The target here is BA75_00955T0, a protein from the yeast Komagataella, and the binder is a 73-residue helical minibinder that was changed a little at a time. Everything below, contacts and outcomes alike, is a structure prediction model's opinion of the interface; nothing was measured in a lab.

Target sequence: MSKRSNDVEDPPLKRKKVEKSSSYTLYVKNINDKLKPHQLEQQLYYLFSVYGDVVAINCPPKMRGQAFISLSDSNDTIVARNKLQNRVIFGKKLIIEFAKNNSKKIEDSF

Starting binder sequence: SKYTKEEKVQRFLDLRENNPDMPMREKVEIALDDPDPNSAKSLEVIIEIQAKLPGAERAELLRVAREIVKANQ

Co-folded model of the target and the binder:
């Protein structure tokens, strides 16, 4: 049982300091896009909730078959990526990357 | 497993209705009928069950599913 967890002890939440860490966000591609957008977000929420607490999902309308999914814990993020990479879920093989370069948009939201 | 994904979801719902005191882990294990509960088919069943449960039961399902994913291979 590991309480010391991984540095997220710093109190944080005000703006997601992500410029250095590779992030708590997964970039998921090759998702079957025959589901309607609302159904797709819901299905992804349910899928990734198996691995940890989901704090954000973004399915940009111009990026079909792609989503950005953020978990609250970086270890859960690593486990999710490793367990789901190349797995056929929703009829197509998921391709998942850690979204380190795309995290900078979070700072821009200030 | 000889059951389709849809049959596994229905097996869970039947257990839930007919055995309200059965522990969540037992209902999940019986419904999945799958030596590898981390398989893609089992994950899709768990996804569909979540859509049909009220929030407290869904939270309990997720505790079970997370234990299964983390405890073993």
């Amino acid at each position: 049982m590991s309480k010391r967890s991984n540095d997220v002890e710093d109190p944080p939440l005000k703006r997601k300091k992500v410029e250095k860490s590779s992030s708590y966000t997964l970039y998921v591609k090759n998702i079957n896009d025959k589901l309607k957008p609302h159904q797709l977000e819901q299905q992804l929420y349910y899928l990734f909730s198996v691995y940890g607490d989901v704090v954000a999902i973004n399915c940009p309308p111009k990026m079909r078959g792609q989503a950005f999914i953020s978990l609250s814990d970086s270890n859960d993020t690593i486990v999710a990526r490793n367990k789901l990479q190349n797995r056929v879920i929703f009829g197509k093989k998921l391709i998942i990357e850690f979204a380190k370069n795309n995290s900078k948009k979070i700072e821009d939201s200030f | 497993s000889k059951y389709t994904k849809e049959e596994k979801v229905q097996r869970f719902l039947d257990l839930r209705e007919n055995n309200p005191d059965m522990p969540m882990r037992e209902k999940v294990e019986i419904a999945l009928d799958d030596p590898d509960p981390n398989s893609a088919k089992s994950l899709e069943v768990i996804i569909e069950i979540q859509a049909k449960l009220p929030g407290a039961e869904r939270a309990e399902l997720l505790r079970v599913a997370r234990e299964i994913v983390k405890a073993n291979q």

In the starting model, the binder laid its third and fourth helices against one patch of the target. Most of that patch is a helical stretch from Gln43 to Tyr51, flanked by a loop at Gly52 and Asp53 and by a strand edge running from Arg87 to Phe90. From the binder's helix 3, Ile47 packed on the target's Tyr46, Leu47 and Phe90, Gln50 hydrogen-bonded to the backbone of Tyr46, and Glu44 did the same to the backbone of Phe90. From helix 4, Arg58 lay on Tyr45 and Tyr46, Leu62 covered Ser49 and Val50, and Arg66 formed a salt bridge with Asp53. In each round, mutations were made to the best design so far, the incumbent, and replaced it only if the prediction improved.

The first round tested R58N, in helix 4. It came out far behind the incumbent in the prediction, so the starting design stayed. Arg58 had packed on the target's Tyr45 and Tyr46 and hydrogen-bonded to Ser49; Asn58 kept only a hydrogen bond to Tyr46. The likely reason is size: asparagine is too short to cover two tyrosines as arginine did.

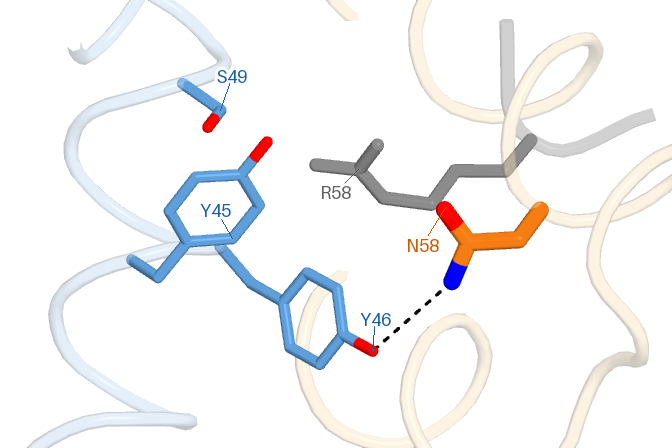
R58N on the binder, with the old side chain in gray, the new one in orange and the target's Tyr45, Tyr46 and Ser49 in blue. Only one of the repeated predictions is pictured each time, with dashes for its possible hydrogen bonds; only those that persist from model to model count as bonds in the text.

The next round paired L43D in helix 3 with R58V in helix 4. The pair was predicted to be strongly deleterious, and the incumbent stayed. Leu43 had sat at the edge of a largely greasy area around the target's Val50, Leu84 and Ile89, touching it only lightly. The model found no settled placement for the double mutant, so its contacts can't be read. A negative charge beside greasy residues is a plausible problem, as is the loss of Arg58, but the pair doesn't separate them.

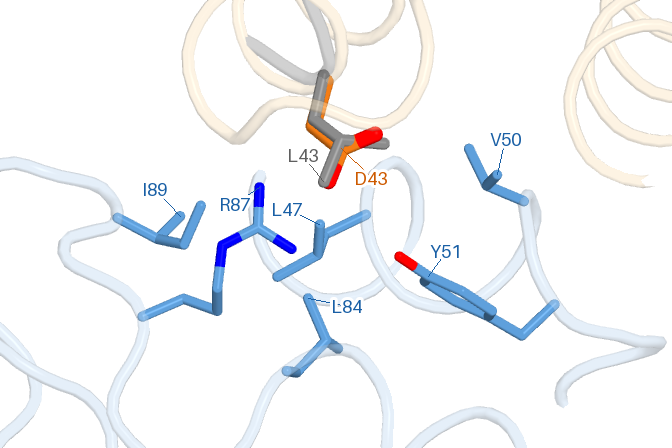
L43D laid onto the earlier design's pose, near the target's Leu47, Val50, Tyr51, Leu84, Arg87 and Ile89.

N38G followed, in the loop before helix 3. It underperformed the incumbent in silico and was dropped. The binder's backbone at position 38 still hydrogen-bonded to the target's Arg87, so that contact doesn't explain the drop. Elsewhere, Ile47 lost Phe90, and Gln50 lost its hydrogen bond to the backbone of Tyr46. Glycine is the most flexible residue, and a looser loop may have let helix 3 shift.

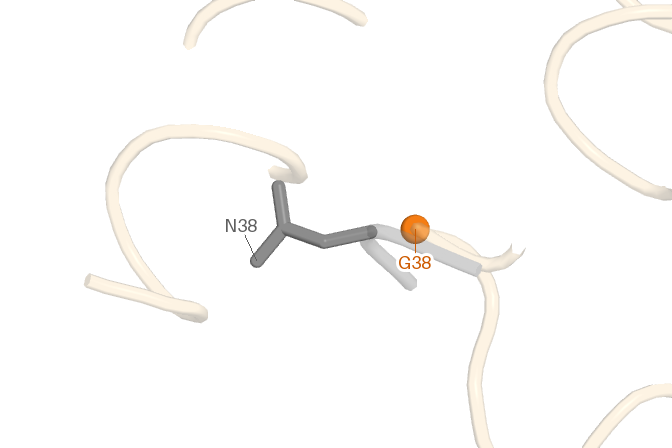
N38G in the binder's loop, with no target residue close enough to draw.

Then came A40S with S42H, both in helix 3. Together they were expected to make a weaker binder, and the incumbent held. Ala40 had only grazed the strand edge, whereas Ser40 gained a hydrogen bond to the target's Arg87. Residue 42 had no steady contact before or after. Leu43 and Ile47 even picked up extra packing, so the contacts don't explain this result.

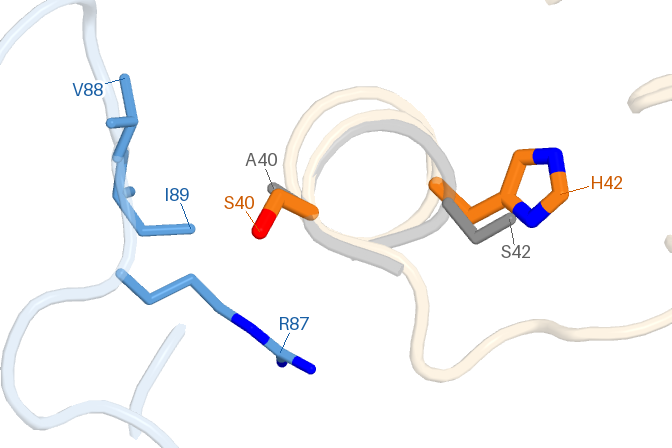
A40S and S42H on helix 3, near the target's Arg87, Val88 and Ile89.

I46H and L62V were tried together, one on helix 3 and one on helix 4. The predicted effect was neutral, and the incumbent was kept. Residue 46 touched the target's Val50 only lightly, as isoleucine or as histidine. Val62 still packed on Ser49 but lost Val50, as might be expected of a shorter side chain that is still greasy. Arg58 also lost some contacts, which makes the flat outcome a little surprising.

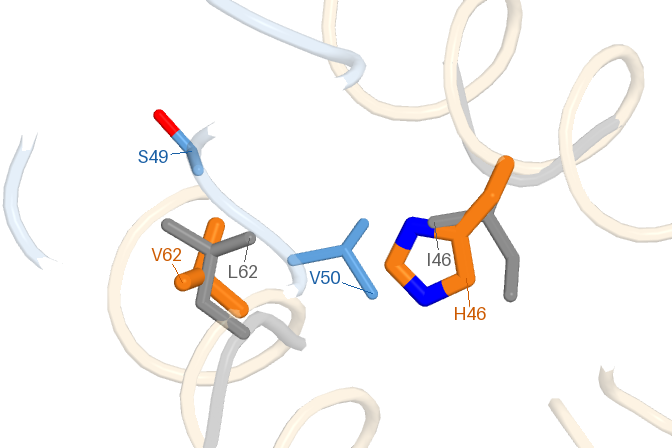
L62V and I46H on the binder, near the target's Ser49 and Val50.

The following round combined Q50I and A51F, neighbors on helix 3. This pair was predicted to be far worse than the incumbent, which remained in place. Gln50 had packed on the target's Tyr46 and hydrogen-bonded to its backbone; Ile50 kept the packing but could not make the bond. Phe51 reached more of the target than Ala51 had, adding Gln42 and Gln43, while Ile47 lost Phe90 and Arg58 lost Tyr45 and Ser49. The bulky ring may have pushed the helices out of place, though the two mutations can't be judged apart.

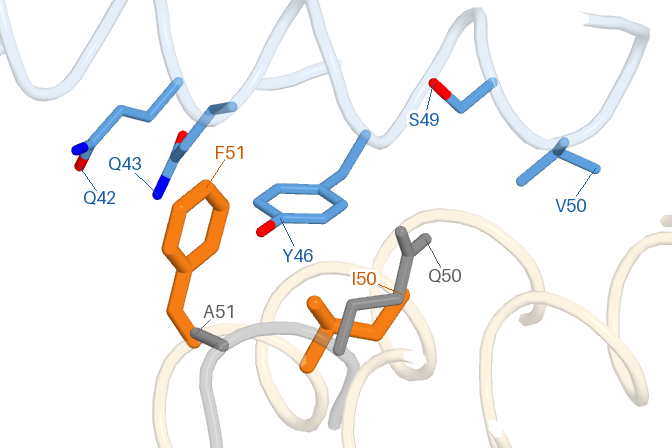
A51F and Q50I on helix 3, near the target's Gln42, Gln43, Tyr46, Ser49 and Val50.

K8S changed a residue in helix 1. It was predicted to be neutral, and the incumbent stayed. Neither lysine nor serine had a steady contact with the target here, which probably explains why the swap mattered so little.

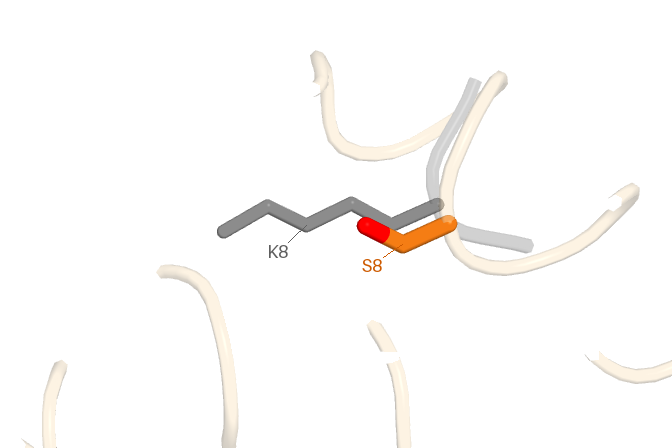
K8S on helix 1, with no target residue close enough to draw.

I47S and L62S went in together, on helices 3 and 4. The double mutant fell far behind in the prediction, and the incumbent was retained. Ile47 had packed on the target's Tyr46, Leu47 and Phe90, and Leu62 on Ser49 and Val50. No reliable placement emerged for the mutant. Swapping two greasy side chains for small polar ones probably removed much of the packing that held the helices in place.

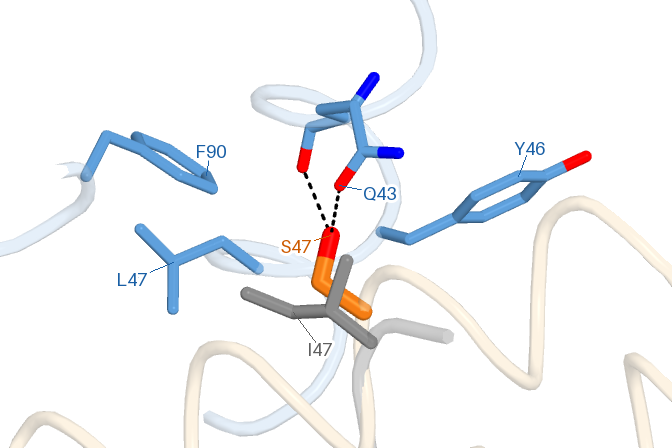
I47S on helix 3, near the target's Gln43, Tyr46, Leu47 and Phe90.

Q50E was then paired with R58Q. The predicted effect was strongly negative, so the incumbent carried on. Gln50 had hydrogen-bonded to the backbone of the target's Tyr46, and Arg58 had packed on Tyr45 and Tyr46. The model was unsure where the mutant sat, so the new contacts can't be compared. One mutation added a negative charge and the other removed a positive one; either might have hurt, and R58N had already done badly alone.

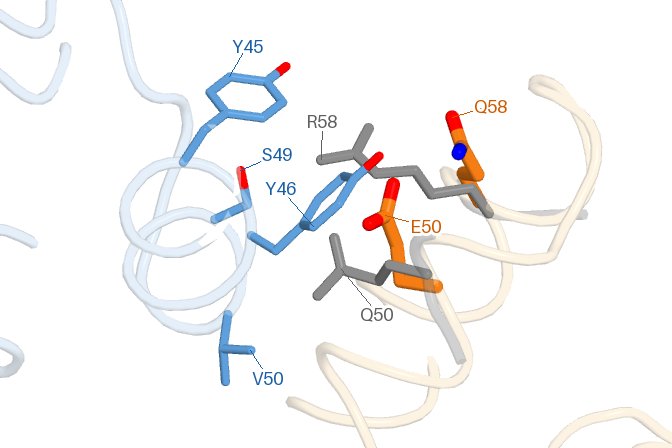
Q50E and R58Q laid onto the earlier design's pose, near the target's Tyr45, Tyr46, Ser49 and Val50.

I47L, on its own, swapped one greasy residue of helix 3 for another. It was nonetheless predicted to be far worse, and the incumbent stayed. Leu47 kept every target contact Ile47 had made and added Gln43. Around it, though, Gln50 gave up the backbone of Tyr46, Ala51 lost Tyr46 and Arg58 lost Tyr45. Leucine is the same size but branches differently, which may have been enough to disturb a tight fit.

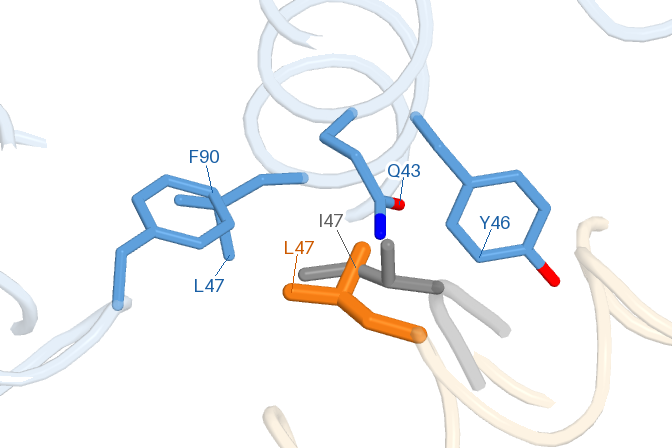
I47L on helix 3, near the target's Gln43, Tyr46, Leu47 and Phe90.

A65L changed a small residue on helix 4. It outperformed the incumbent in silico by a clear margin and became the new incumbent. Ala65 had only brushed the target's Val50, while Leu65 packed on it properly. Leu43 also gained contacts with Leu47 and Val50. The simplest reading is that a larger greasy side chain filled space beside a greasy target residue.

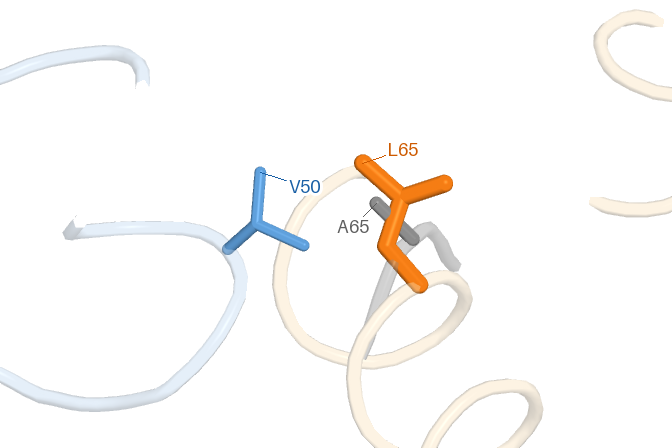
A65L on helix 4, beside the target's Val50.

L43I and E44P were made together on helix 3 of this new incumbent. They were predicted to be neutral, so the A65L design stayed. Leu43 had packed on the target's Leu47, Val50 and Ile89; Ile43 kept only Ile89. Pro44 lost the hydrogen bond that Glu44's side chain had made to the backbone of Phe90. The contacts alone would have suggested a loss, so they leave this result unexplained.

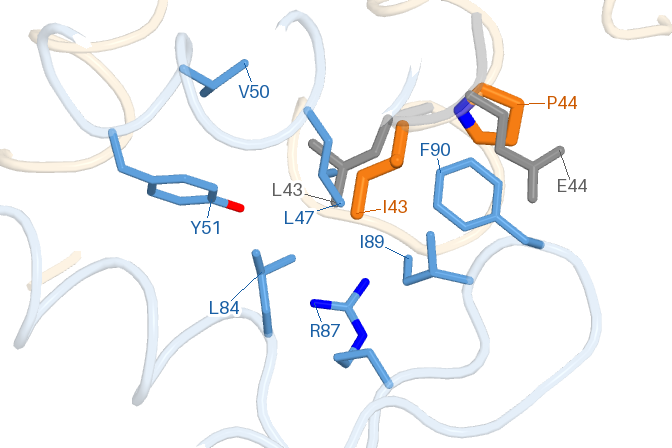
L43I and E44P on helix 3, near the target's Leu47, Val50, Tyr51, Leu84, Arg87, Ile89 and Phe90.

N19R and N38L changed two loop residues at once. The pair came out ahead in the prediction and became the incumbent, on top of A65L. Residue 19 had no steady contact in either form. At position 38, the asparagine's hydrogen bond to the target's Tyr51 disappeared, while the binder's backbone bond to Arg87 remained. No new contact accounts for the gain, and the pair doesn't show which mutation brought it.

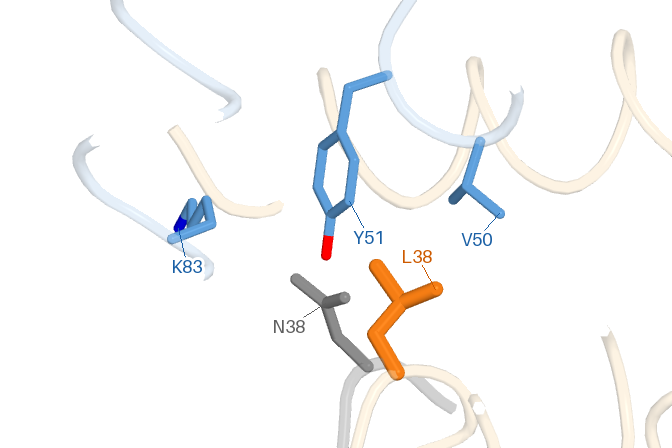
N38L in the binder's loop, near the target's Val50, Tyr51 and Lys83.

E48R reversed a charge on helix 3. The prediction put it level with the incumbent, which was kept. Neither glutamate nor arginine made a steady contact with the target, so even a full charge reversal probably had little to act on.

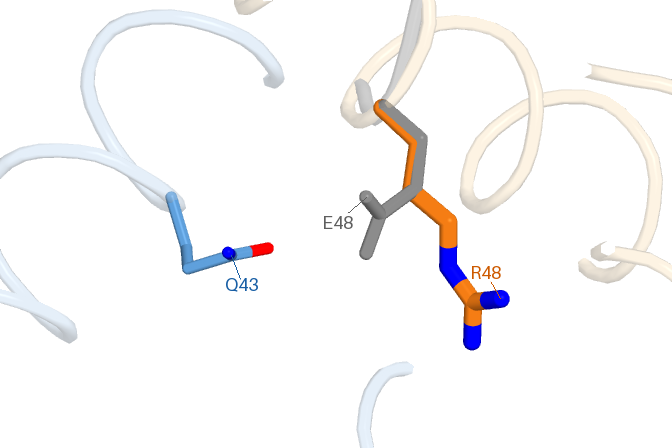
E48R on helix 3, with the target's Gln43 nearby.

E44F joined a second try of I47L. The pair underperformed in silico, and the incumbent stayed. Phe44 packed on the target's Phe90 but lost the hydrogen bond Glu44 had made to that residue's backbone. Leu47 kept all of Ile47's contacts. I47L had already scored poorly alone, so it may be to blame here too, and the effect of E44F remains unclear.

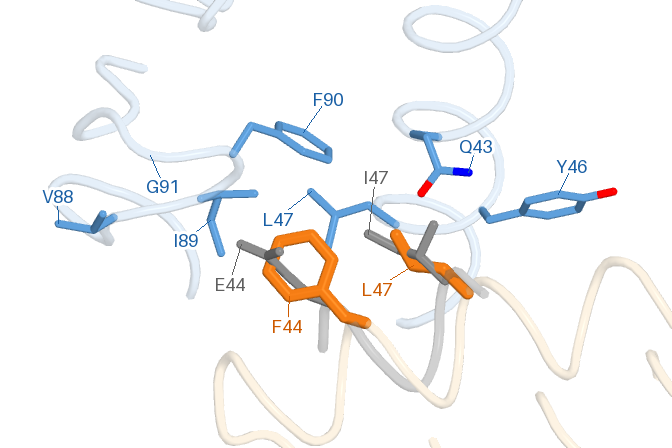
I47L and E44F on helix 3, near the target's Gln43, Tyr46, Leu47, Val88, Ile89, Phe90 and Gly91.

I47W and R58W put a tryptophan on each of the two helices. Together they were predicted to be far weaker than the incumbent, which held its place. Ile47 had packed on the target's Gln43, Tyr46, Leu47 and Phe90, and Arg58 on Tyr45 and Tyr46. The mutant had no dependable pose. Tryptophan is probably too bulky for the space Ile47 filled, and it also lacks Arg58's charge.

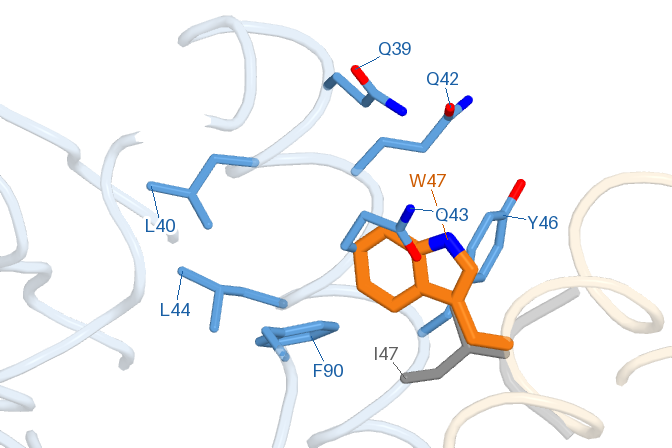
I47W laid onto the earlier design's pose, near the target's Gln39, Leu40, Gln42, Gln43, Leu44, Tyr46 and Phe90.

The best design overall therefore carries N19R, N38L and A65L, and is predicted to be a far stronger binder than the starting design.

Final binder sequence: SKYTKEEKVQRFLDLRENRPDMPMREKVEIALDDPDPLSAKSLEVIIEIQAKLPGAERAELLRVLREIVKANQ

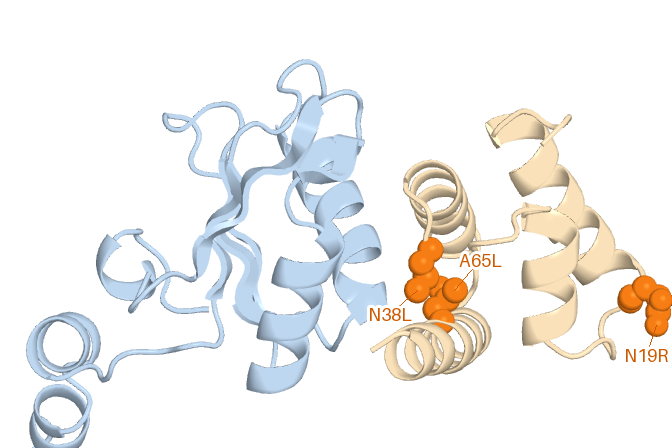
The whole final complex, with the target in pale blue, the binder in pale orange and the changed side chains as orange spheres.

What does this target want from a binder? The predictions favor two helices laid along its Gln43 to Tyr51 stretch. At binder position 47, facing Tyr46, Leu47 and Phe90, they favor isoleucine: leucine did badly alone, and serine and tryptophan did badly in pairs. At position 58, beside Tyr45 and Tyr46, they favor a long, positively charged arginine; asparagine failed alone, and valine, glutamine and tryptophan failed in company. Near Val50, position 65 rewards a larger greasy side chain, and position 62 seems to tolerate valine in place of leucine.

Other lessons are less certain. Glutamine at 50 and a small residue at 51 look worth keeping, though they were only tested in pairs. A greasy residue at 43 looks safer than a charged one. Glycine at 38 is best avoided, while leucine there was part of a winning pair. Arg66, with its salt bridge to Asp53, was never varied, so its importance is only inferred. Positions 8 and 48, which don't touch the target, appear free to change.